The target was a DUF1653 domain-containing protein from Parabacteroides goldsteinii.

Target sequence: MKHTKEQIEEIRNLLLERELADRVLSSTKTKGKYYLVLNVARDTLNPKGERSIIYIALFGNYDIWVMPEDVFYGSRKVDGINYPMFDYAIEDDEAMDAILSWYDYNKERNNLGDNDDNLKQSW

Starting nanobody (VHH), numbered sequentially along the chain: EVQLVESGGGLVQAGGSLRLFCAASGFTVSDYVIAWLRQAPGKRREWVALITSSGNAYYADSVKDRFTISRDNAKNTVSLQMNSLKPEDTAIYFCARDYVVRGALWGQGTQVTVSS

The two are predicted to dock like this:
């Protein structure tokens, strides 16, 4: 853990207060992998069709992913056992640590100044 | 104005059944994910069941095969049929629109109490 218990409890309480707790997820496939739901989107080529959940990985390069609604809310079968795609992780201290690390990452990027090479790599 | 209103809560004995209703106004329920969540005293709010815009239903393991979510597009309502109720199902039940995204819409909740 890179952050103190006080920092972890502070961010957890902020997320609860802002009604954002349901957006914090853990992978049921891979221990220690956490995600944050950003939004839901429609497809311009199929606007009445299935929507997709937009979410960010709270690890690695912080990639943004999309997943169809029915996949996101559904389950997968592993060795005969059904698992949801995600568990809710608001009570997980490692998830809070991952959110704080993502905040730190964004702060470092924003504090690099107005360098065009850094901006191009951020996009 | 957009809103969700829950109804149908009450007191029921263990093994009994209850049906909750979620009435939507200001939007069409079939365009969104509508979910039932519940919160017991001293516990965090937890997801129970949801129906996606495609009409597919998904359930938490704790209620699977006992609860059935359904949608009535003509009445613009979503309902939760709860069978074989247990004391641990005691909670305030909320319906919500798109509860995992910013700007989720919540009802005020309806109390379900299951006595032994």
């Amino acid at each position: 853990m890179k952050h103190t218990k006080e920092q972890i409890e502070e961010i957890r309480n902020l997320l609860l207060e802002r009604e954002l707790a349901d957006r914090v997820l853990s992978s049921t496939k891979t221990k220690g992998k956490y995600y944050l739901v950003l939004n839901v989107a429609r497809d311009t080529l199929n606007p009445k069709g299935e929507r997709s959940i937009i979410y960010i990985a709270l690890f690695g390069n912080y990639d943004i992913w999309v997943m169809p609604e029915d996949v996101f809310y559904g389950s997968r079968k592993v060795d005969g056992i059904n698992y949801p795609m995600f568990d809710y992780a608001i009570e997980d201290d490692e998830a809070m640590d991952a959110i704080l690390s993502w905040y730190d990452y964004n702060k470092e990027r924003n504090n690099l100044g107005d360098n065009d090479d850094n901006l191009k790599q951020s996009w | 104005e957009v809103q969700l209103v829950e109804s149908g809560g009450g007191l029921v004995q263990a093994g009994g059944s209850l049906r909750l209703f979620c009435a939507a106004s200001g939007f069409t329920v079939s365009d969104y994910v509508i979910a039932w969540l519940r919160q017991a005293p001293g516990k965090r709010r937890e997801w129970v069941a949801l129906i996606t815009s495609s009409g597919n239903a998904y359930y938490a393991d704790s209620v699977k095969d006992r609860f059935t979510i359904s949608r009535d597009n003509a009445k613009n309502t979503v309902s939760l049929q709860m069978n074989s109720l247990k004391p641990e199902d005691t909670a305030i039940y909320f319906c919500a629109r798109d509860y995992v995204v910013r700007g989720a819409l919540w009802g005020q909740g309806t109390q379900v109490t299951v006595s032994s």

All structures and binding outcomes described here came from computation rather than from experiment.

## Variant 1: S54R

The first replacement, S54R, altered a serine in the binder's CDR2 that hydrogen-bonded to target Asp70. The variant was predicted to engage the target about as tightly as the starting design, which remained the current lead. Arg54 formed a salt bridge with Asp70 and lay against target Glu50. The cost of ordering and desolvating a long side chain may have offset the charge pairing.

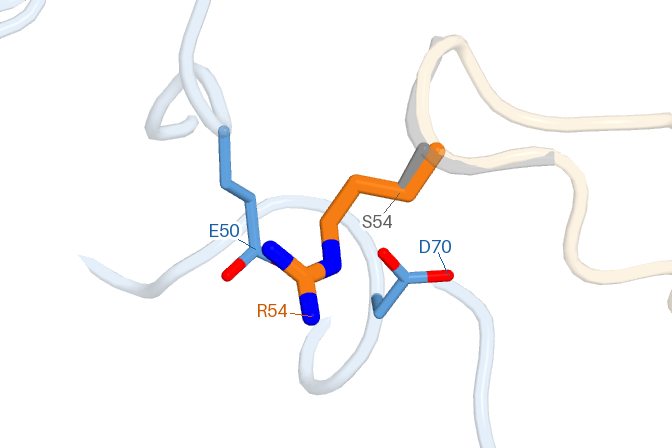
S54R beside target Glu50 and Asp70, with the old side chain in gray, the new one in orange and target residues in blue. Only one of the repeated predictions is pictured each time, with dashes for its possible hydrogen bonds; the text counts only contacts that most of the models share.

## Variant 2: V101Y

In CDR3, V101Y replaced a valine that rested on target Asn39 and Val40. Predicted binding was far better than that of the current lead, and the variant took its place. Tyr101 kept both contacts, reached target Val37 and Ile53, and hydrogen-bonded to target Glu69 and Tyr73, while the backbone at binder positions 100 and 101 bonded to target Arg23. The ring probably covered the largely nonpolar strand surface more fully while delivering its hydroxyl to polar partners.

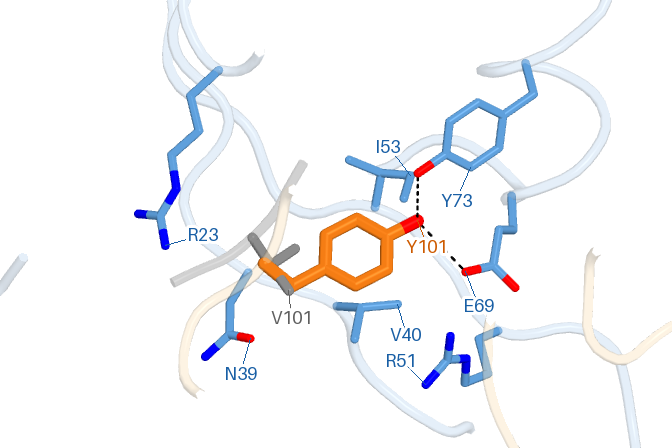
V101Y among target Arg23, Asn39, Val40, Ile53, Glu69 and Tyr73.

## Variant 3: S54G

S54G removed the side chain through which binder Ser54 bonded to target Asp70. The modelled interface was much less stable, and the serine was retained. Gly54 made no lasting contact with the target, and several CDR3 contacts also lapsed. Loss of the hydroxyl, perhaps compounded by a more flexible loop, was the likely cause.

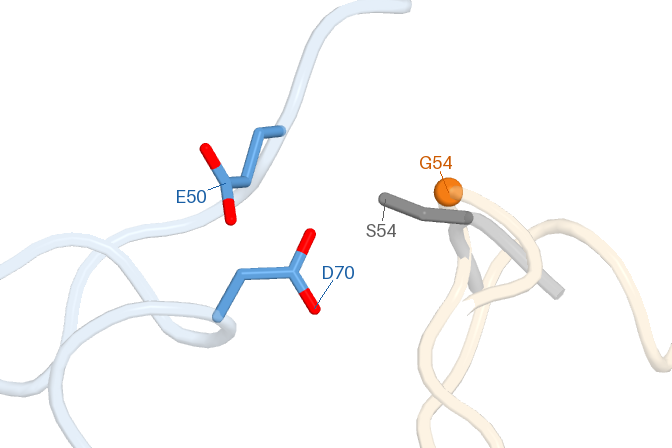
S54G beside target Glu50 and Asp70.

## Variant 4: S54T/V100I

S54T/V100I changed both binder Ser54, the partner of target Asp70, and binder Val100, which touched target Arg23 and Val37. Applied to the current lead, the pair was predicted to favor binding, and both replacements were carried forward. Thr54 preserved the Asp70 bond and added contact with target Glu50. Ile100 lay against target Asp22 and Val37 and kept its backbone bond to Arg23, while the backbone of binder Arg102 gained a bond to target Asn39. Modest added bulk may have improved the fit, although this variant could not separate the two contributions.

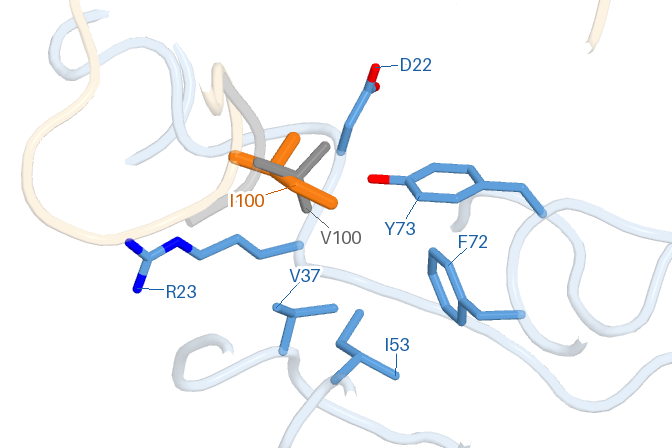
V100I among target Asp22, Arg23, Val37, Ile53, Phe72 and Tyr73.

## Variant 5: Y101W

Y101W enlarged binder Tyr101, which contacted target Val37, Val40 and Ile53 and hydrogen-bonded to Glu69 and Tyr73. The resulting binder was expected to hold the target far less tightly than the current lead and was set aside. Trp101 packed broadly, including against target Arg23 and Asn39, but made neither hydrogen bond. A larger ring apparently could not substitute for a well-placed hydroxyl.

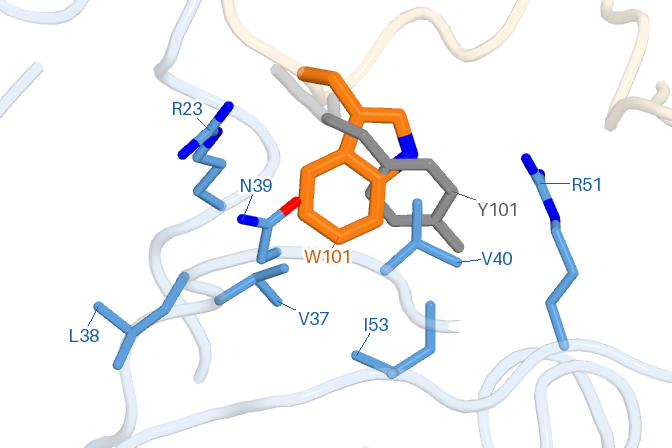
Y101W among target Arg23, Val37, Asn39, Val40 and Ile53.

## Variant 6: R102Q

R102Q replaced a CDR3 arginine whose backbone bonded to target Asn39. Versus the current lead, the variant bound worse in the prediction and was not kept. Gln102 also hydrogen-bonded to Asn39, but binder Tyr99 lost its bond to target Asp22. These small changes did not clearly explain the decline.

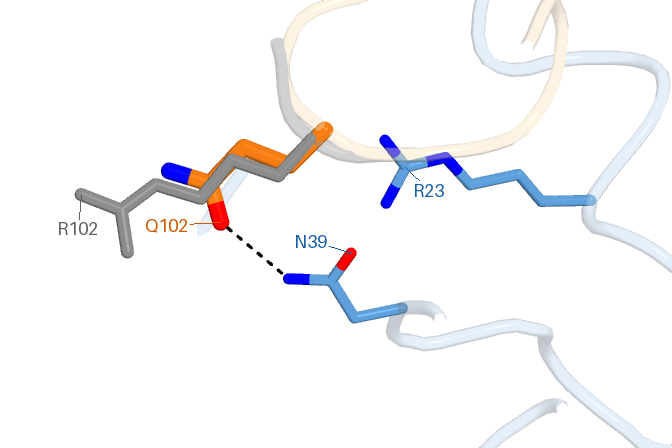
R102Q beside target Arg23 and Asn39.

## Variant 7: D98E

D98E added a methylene group to the CDR3 aspartate that formed a salt bridge with target Arg51. The interface was predicted to be far less stable, so Asp98 stayed. The variant could not be placed reliably on the target, leaving its contacts unknown. Because the charge was conserved, the result suggested that the reach of the carboxylate mattered.

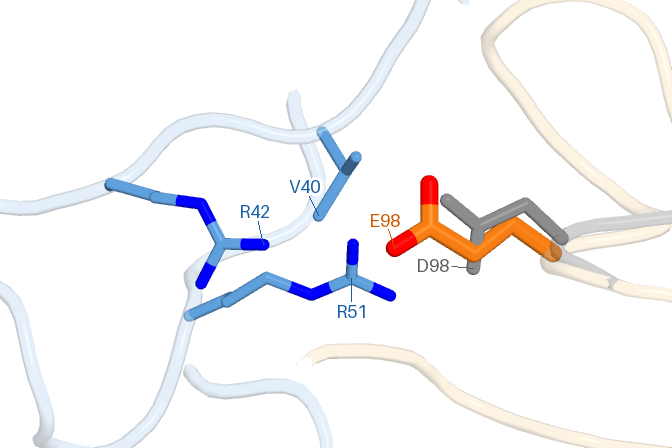
D98E laid onto the earlier design's pose, with target Val40, Arg42 and Arg51.

## Variant 8: Y101L

Y101L put an aliphatic side chain in place of the binder tyrosine that linked the target's strands to its helical Glu69 and Tyr73. The replacement was computed to disfavor binding and was dropped. Leu101 touched only target Asn39 and Val40, without either hydrogen bond. Hydrophobicity alone seemed to supply only part of what tyrosine offered.

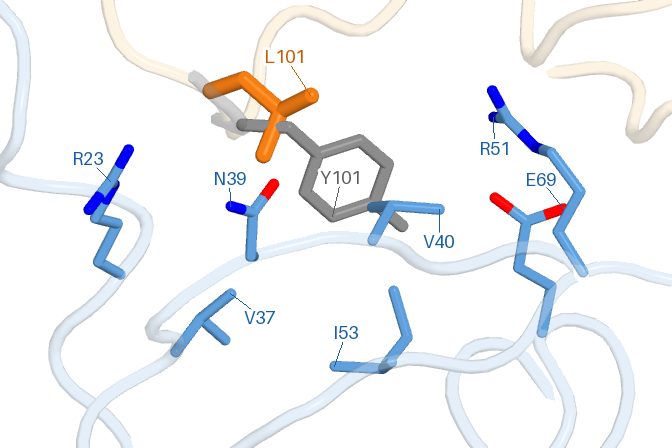
Y101L among target Val37, Asn39, Val40, Ile53 and Glu69.

## Variant 9: L50N

In CDR2, L50N exchanged a leucine lying against target Tyr73 for a polar residue of similar size. The binder bearing it was predicted to engage the target much less tightly, and the current lead stood. No dependable model of the complex emerged. An amide, being costly to bury, was probably a poor partner for the aromatic ring.

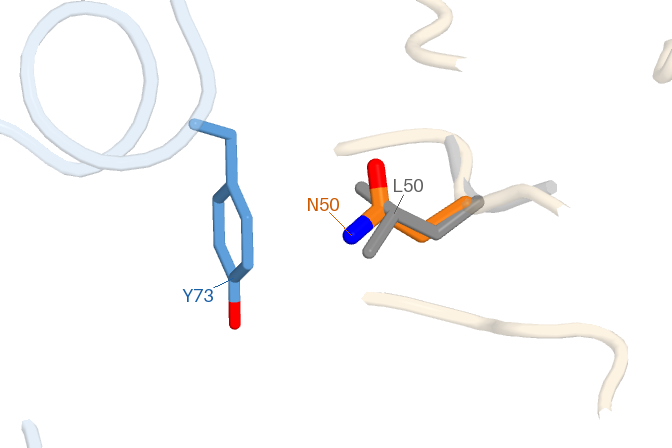
L50N laid onto the earlier design's pose, with target Tyr73.

## Variant 10: D98H

D98H substituted an imidazole for the binder carboxylate that paired with target Arg51. Relative to the current lead, computed binding was far worse, and the variant was discarded. Its position on the target was uncertain. Together with D98E, this suggested that the site required both a negative charge and a short side chain.

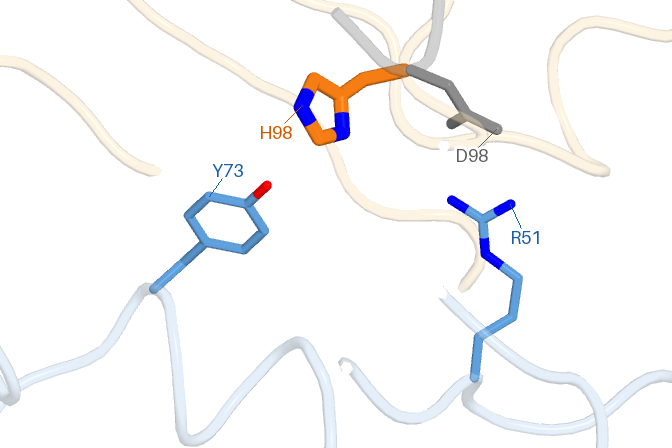
D98H laid onto the earlier design's pose, with target Arg51 and Tyr73.

## Variant 11: T54Y

T54Y introduced a ring where binder Thr54 touched target Glu50 and bonded to Asp70. The expected interface was much less stable, and threonine was kept. The complex was too uncertain for contacts to be assigned. Since arginine had been tolerated here earlier, the difficulty may have lain less in size than in a rigid ring holding its hydroxyl away from Asp70.

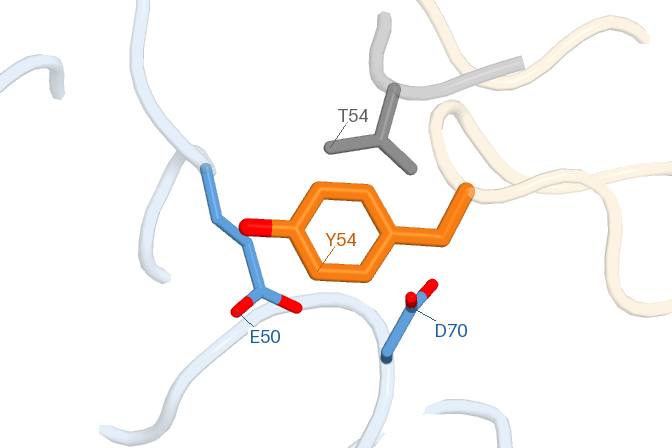
T54Y beside target Glu50 and Asp70.

## Variant 12: Y32Q

In CDR1, Y32Q replaced a tyrosine that only grazed target Arg42 and Arg51. The replacement strongly disfavored predicted binding and was not adopted. Gln32 remained marginally in touch with Arg51, but the backbone bonds from binder Asp31 to target Arg42 and from binder Arg102 to target Asn39 disappeared. The tyrosine may therefore have acted indirectly, by supporting the binding loops.

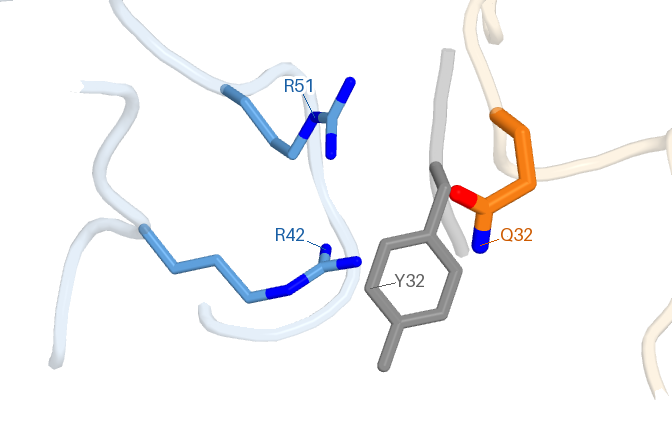
Y32Q beside target Arg42 and Arg51.

## Variant 13: S53R/Y58N

S53R/Y58N altered two CDR2 residues: Ser53 lay at the fringe of target Gly49, Arg51 and Glu69, whereas Tyr58 bonded to the side chain and backbone of target Asp70 and covered Tyr73 and Gly74. The variant was modelled as engaging the target far less tightly than the current lead, and neither replacement was kept. Arg53 met target Glu50, and Asn58 bonded to the backbone of Tyr73 and Gly74 but no longer to Asp70. Losing the ring's contacts was a plausible cause, although either replacement could have been responsible.

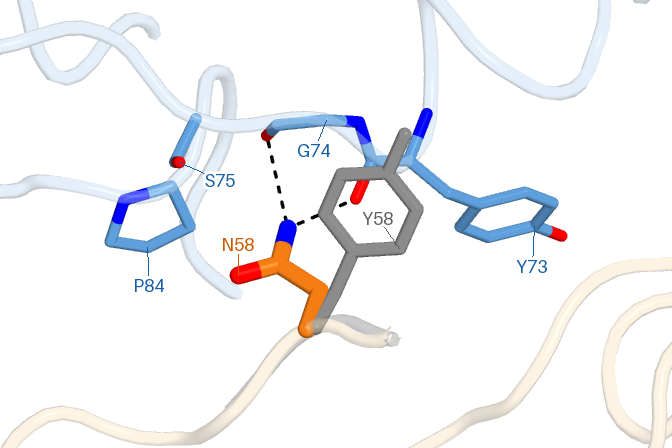
Y58N with target Tyr73, Gly74, Ser75 and Pro84, the old binder laid onto the new pose.

## Variant 14: T54S/Y101L

T54S/Y101L changed the binder threonine adjoining target Glu50 and Asp70 together with the tyrosine bonded to target Glu69 and Tyr73. Versus the current lead, the pair was predicted to bind far worse and was rejected. Ser54 held Asp70 but lost Glu50, and Leu101 again reached only target Asn39 and Val40. The decline exceeded that of Y101L alone, suggesting that the threonine methyl group contributed, at least in this background.

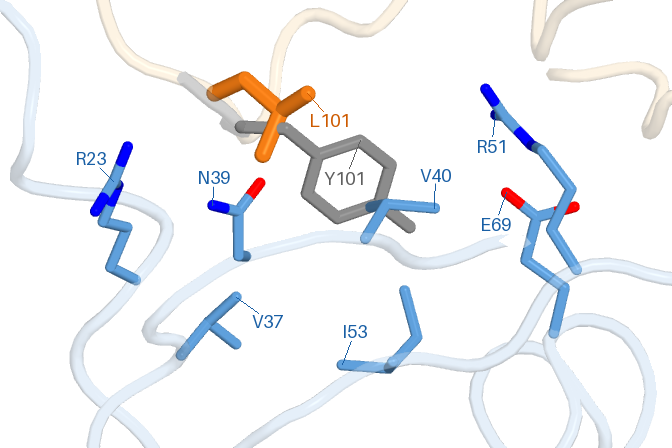
Y101L in the double variant, among target Val37, Asn39, Val40, Ile53 and Glu69.

## Variant 15: Y101V

Y101V restored the starting valine in place of the binder tyrosine that spanned target Val37, Val40, Ile53, Glu69 and Tyr73. The modelled interface was plausibly less stable, and Tyr101 remained. Val101 contacted just target Asn39 and Val40. Like leucine and tryptophan, it lacked the bonds to Glu69 and Tyr73, which strengthened the inference that they underlay the preference for tyrosine.

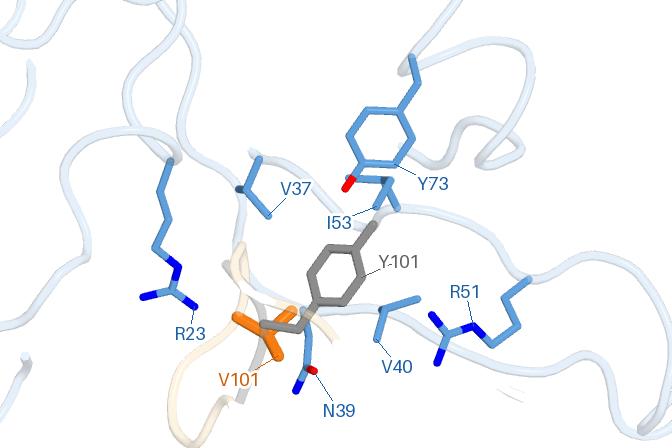
Y101V among target Val37, Asn39, Val40, Ile53 and Tyr73.

## Variant 16: Y58E

Y58E placed a carboxylate where binder Tyr58 bonded to target Asp70 and lay over Tyr73 and Gly74. Applied to the current lead, it was computed to disfavor binding strongly and went no further. Glu58 retained only the Tyr73 contact. An acidic side chain presumably could not donate the lost hydrogen bonds and may also have been repelled by Asp70.

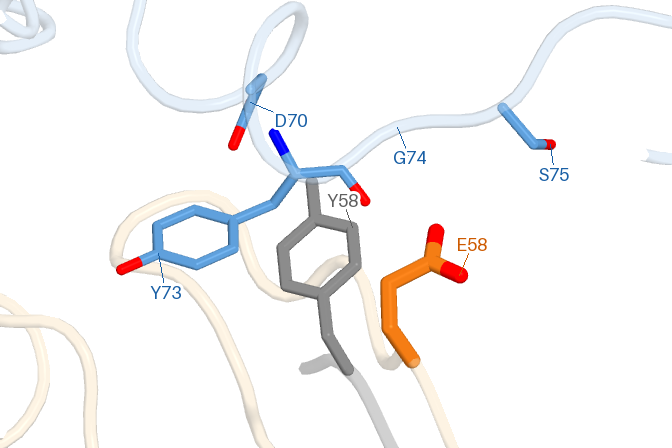
Y58E beside target Asp70, Tyr73, Gly74 and Ser75.

## Variant 17: V33M

V33M lengthened a CDR1 valine that made only glancing contact with target Arg51, Glu69 and Tyr73. The binder bearing it was predicted to engage the target more tightly and became the current lead. Met33 touched the same residues just as lightly, and the only new contact was between binder Thr52 and target Glu69. A subtle improvement in packing was possible, but the contacts offered little explanation.

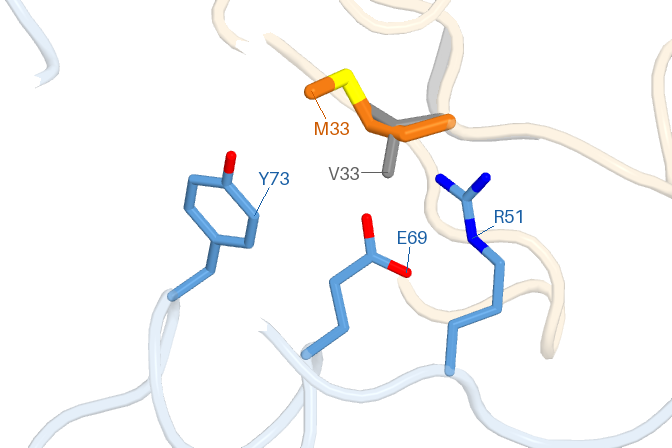
V33M beside target Arg51, Glu69 and Tyr73.

## Variant 18: Y32W/L50M

Y32W/L50M replaced binder Tyr32, at the edge of target Arg42 and Arg51, and binder Leu50, which rested on target Tyr73. Predicted binding was far worse than for the current lead, which was retained. The variant had no reliable bound arrangement. Aromatic and hydrophobic character had been conserved, so shape probably mattered at one or both positions.

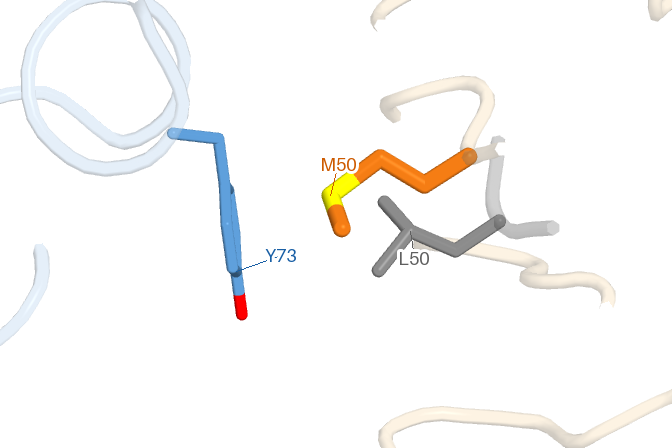
L50M beside target Tyr73.

## Variant 19: Y32R

Y32R introduced a positive charge where binder Tyr32 brushed target Arg42 and Arg51. The computed interface was much less stable, and the replacement was not kept. Arg32 sat close to the like-charged Arg51, and binder Trp47, Arg102 and Trp106 lost contacts with target Tyr88, Asn39 and Glu19, respectively. Repulsion probably contributed, but the similar result with neutral glutamine also implicated loss of the tyrosine itself.

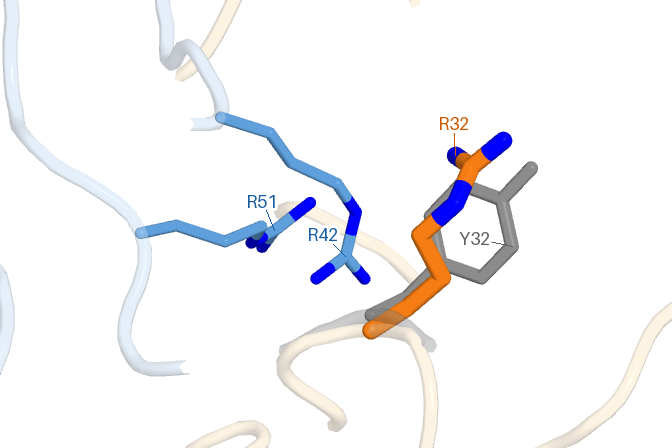
Y32R beside target Arg42 and Arg51.

## The final design and the target's preferences

The best design carried V33M/S54T/V100I/V101Y. It was predicted to bind far better than the starting nanobody, and its interface was modelled with confidence.

Final sequence: EVQLVESGGGLVQAGGSLRLFCAASGFTVSDYMIAWLRQAPGKRREWVALITSTGNAYYADSVKDRFTISRDNAKNTVSLQMNSLKPEDTAIYFCARDYIYRGALWGQGTQVTVSS

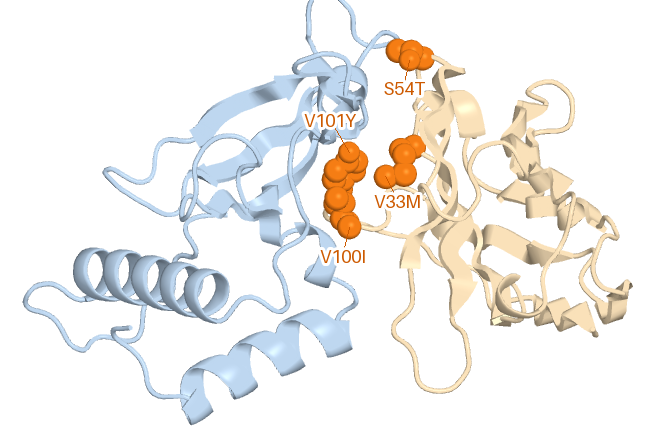
The final complex, with the target in pale blue, the binder in pale orange and side chains that differ from the start as orange spheres.

In CDR3, the predictions favored Tyr101, whose ring covered target Val37, Asn39, Val40 and Ile53 while its hydroxyl bonded to Glu69 and Tyr73. They also favored the short, acidic Asp98 opposite target Arg51, and arginine over glutamine at position 102. Binder Tyr99 and Ile100 extended this surface toward target Asp22 and Arg23.

In CDR2, the preferred arrangement surrounded target Asp70 with hydrogen-bond donors, namely Thr52, Thr54, Asn56 and Tyr58, and set the nonpolar Leu50 against target Tyr73. In CDR1, Tyr32 and Met33 were favored despite little direct contact, while Asp31 engaged target Arg42 and Lys48. The framework added Arg45 and Trp106 against target Glu19, and Trp47 against target Tyr88, although none of these was varied.

The predictions argued against tryptophan or aliphatic residues at binder position 101, a longer or non-acidic residue at 98, glycine or tyrosine at 54, an acid at 58, an amide at 50, and glutamine or arginine at 32. Overall, they favored side chains that added packing while preserving or extending the hydrogen bonds around them.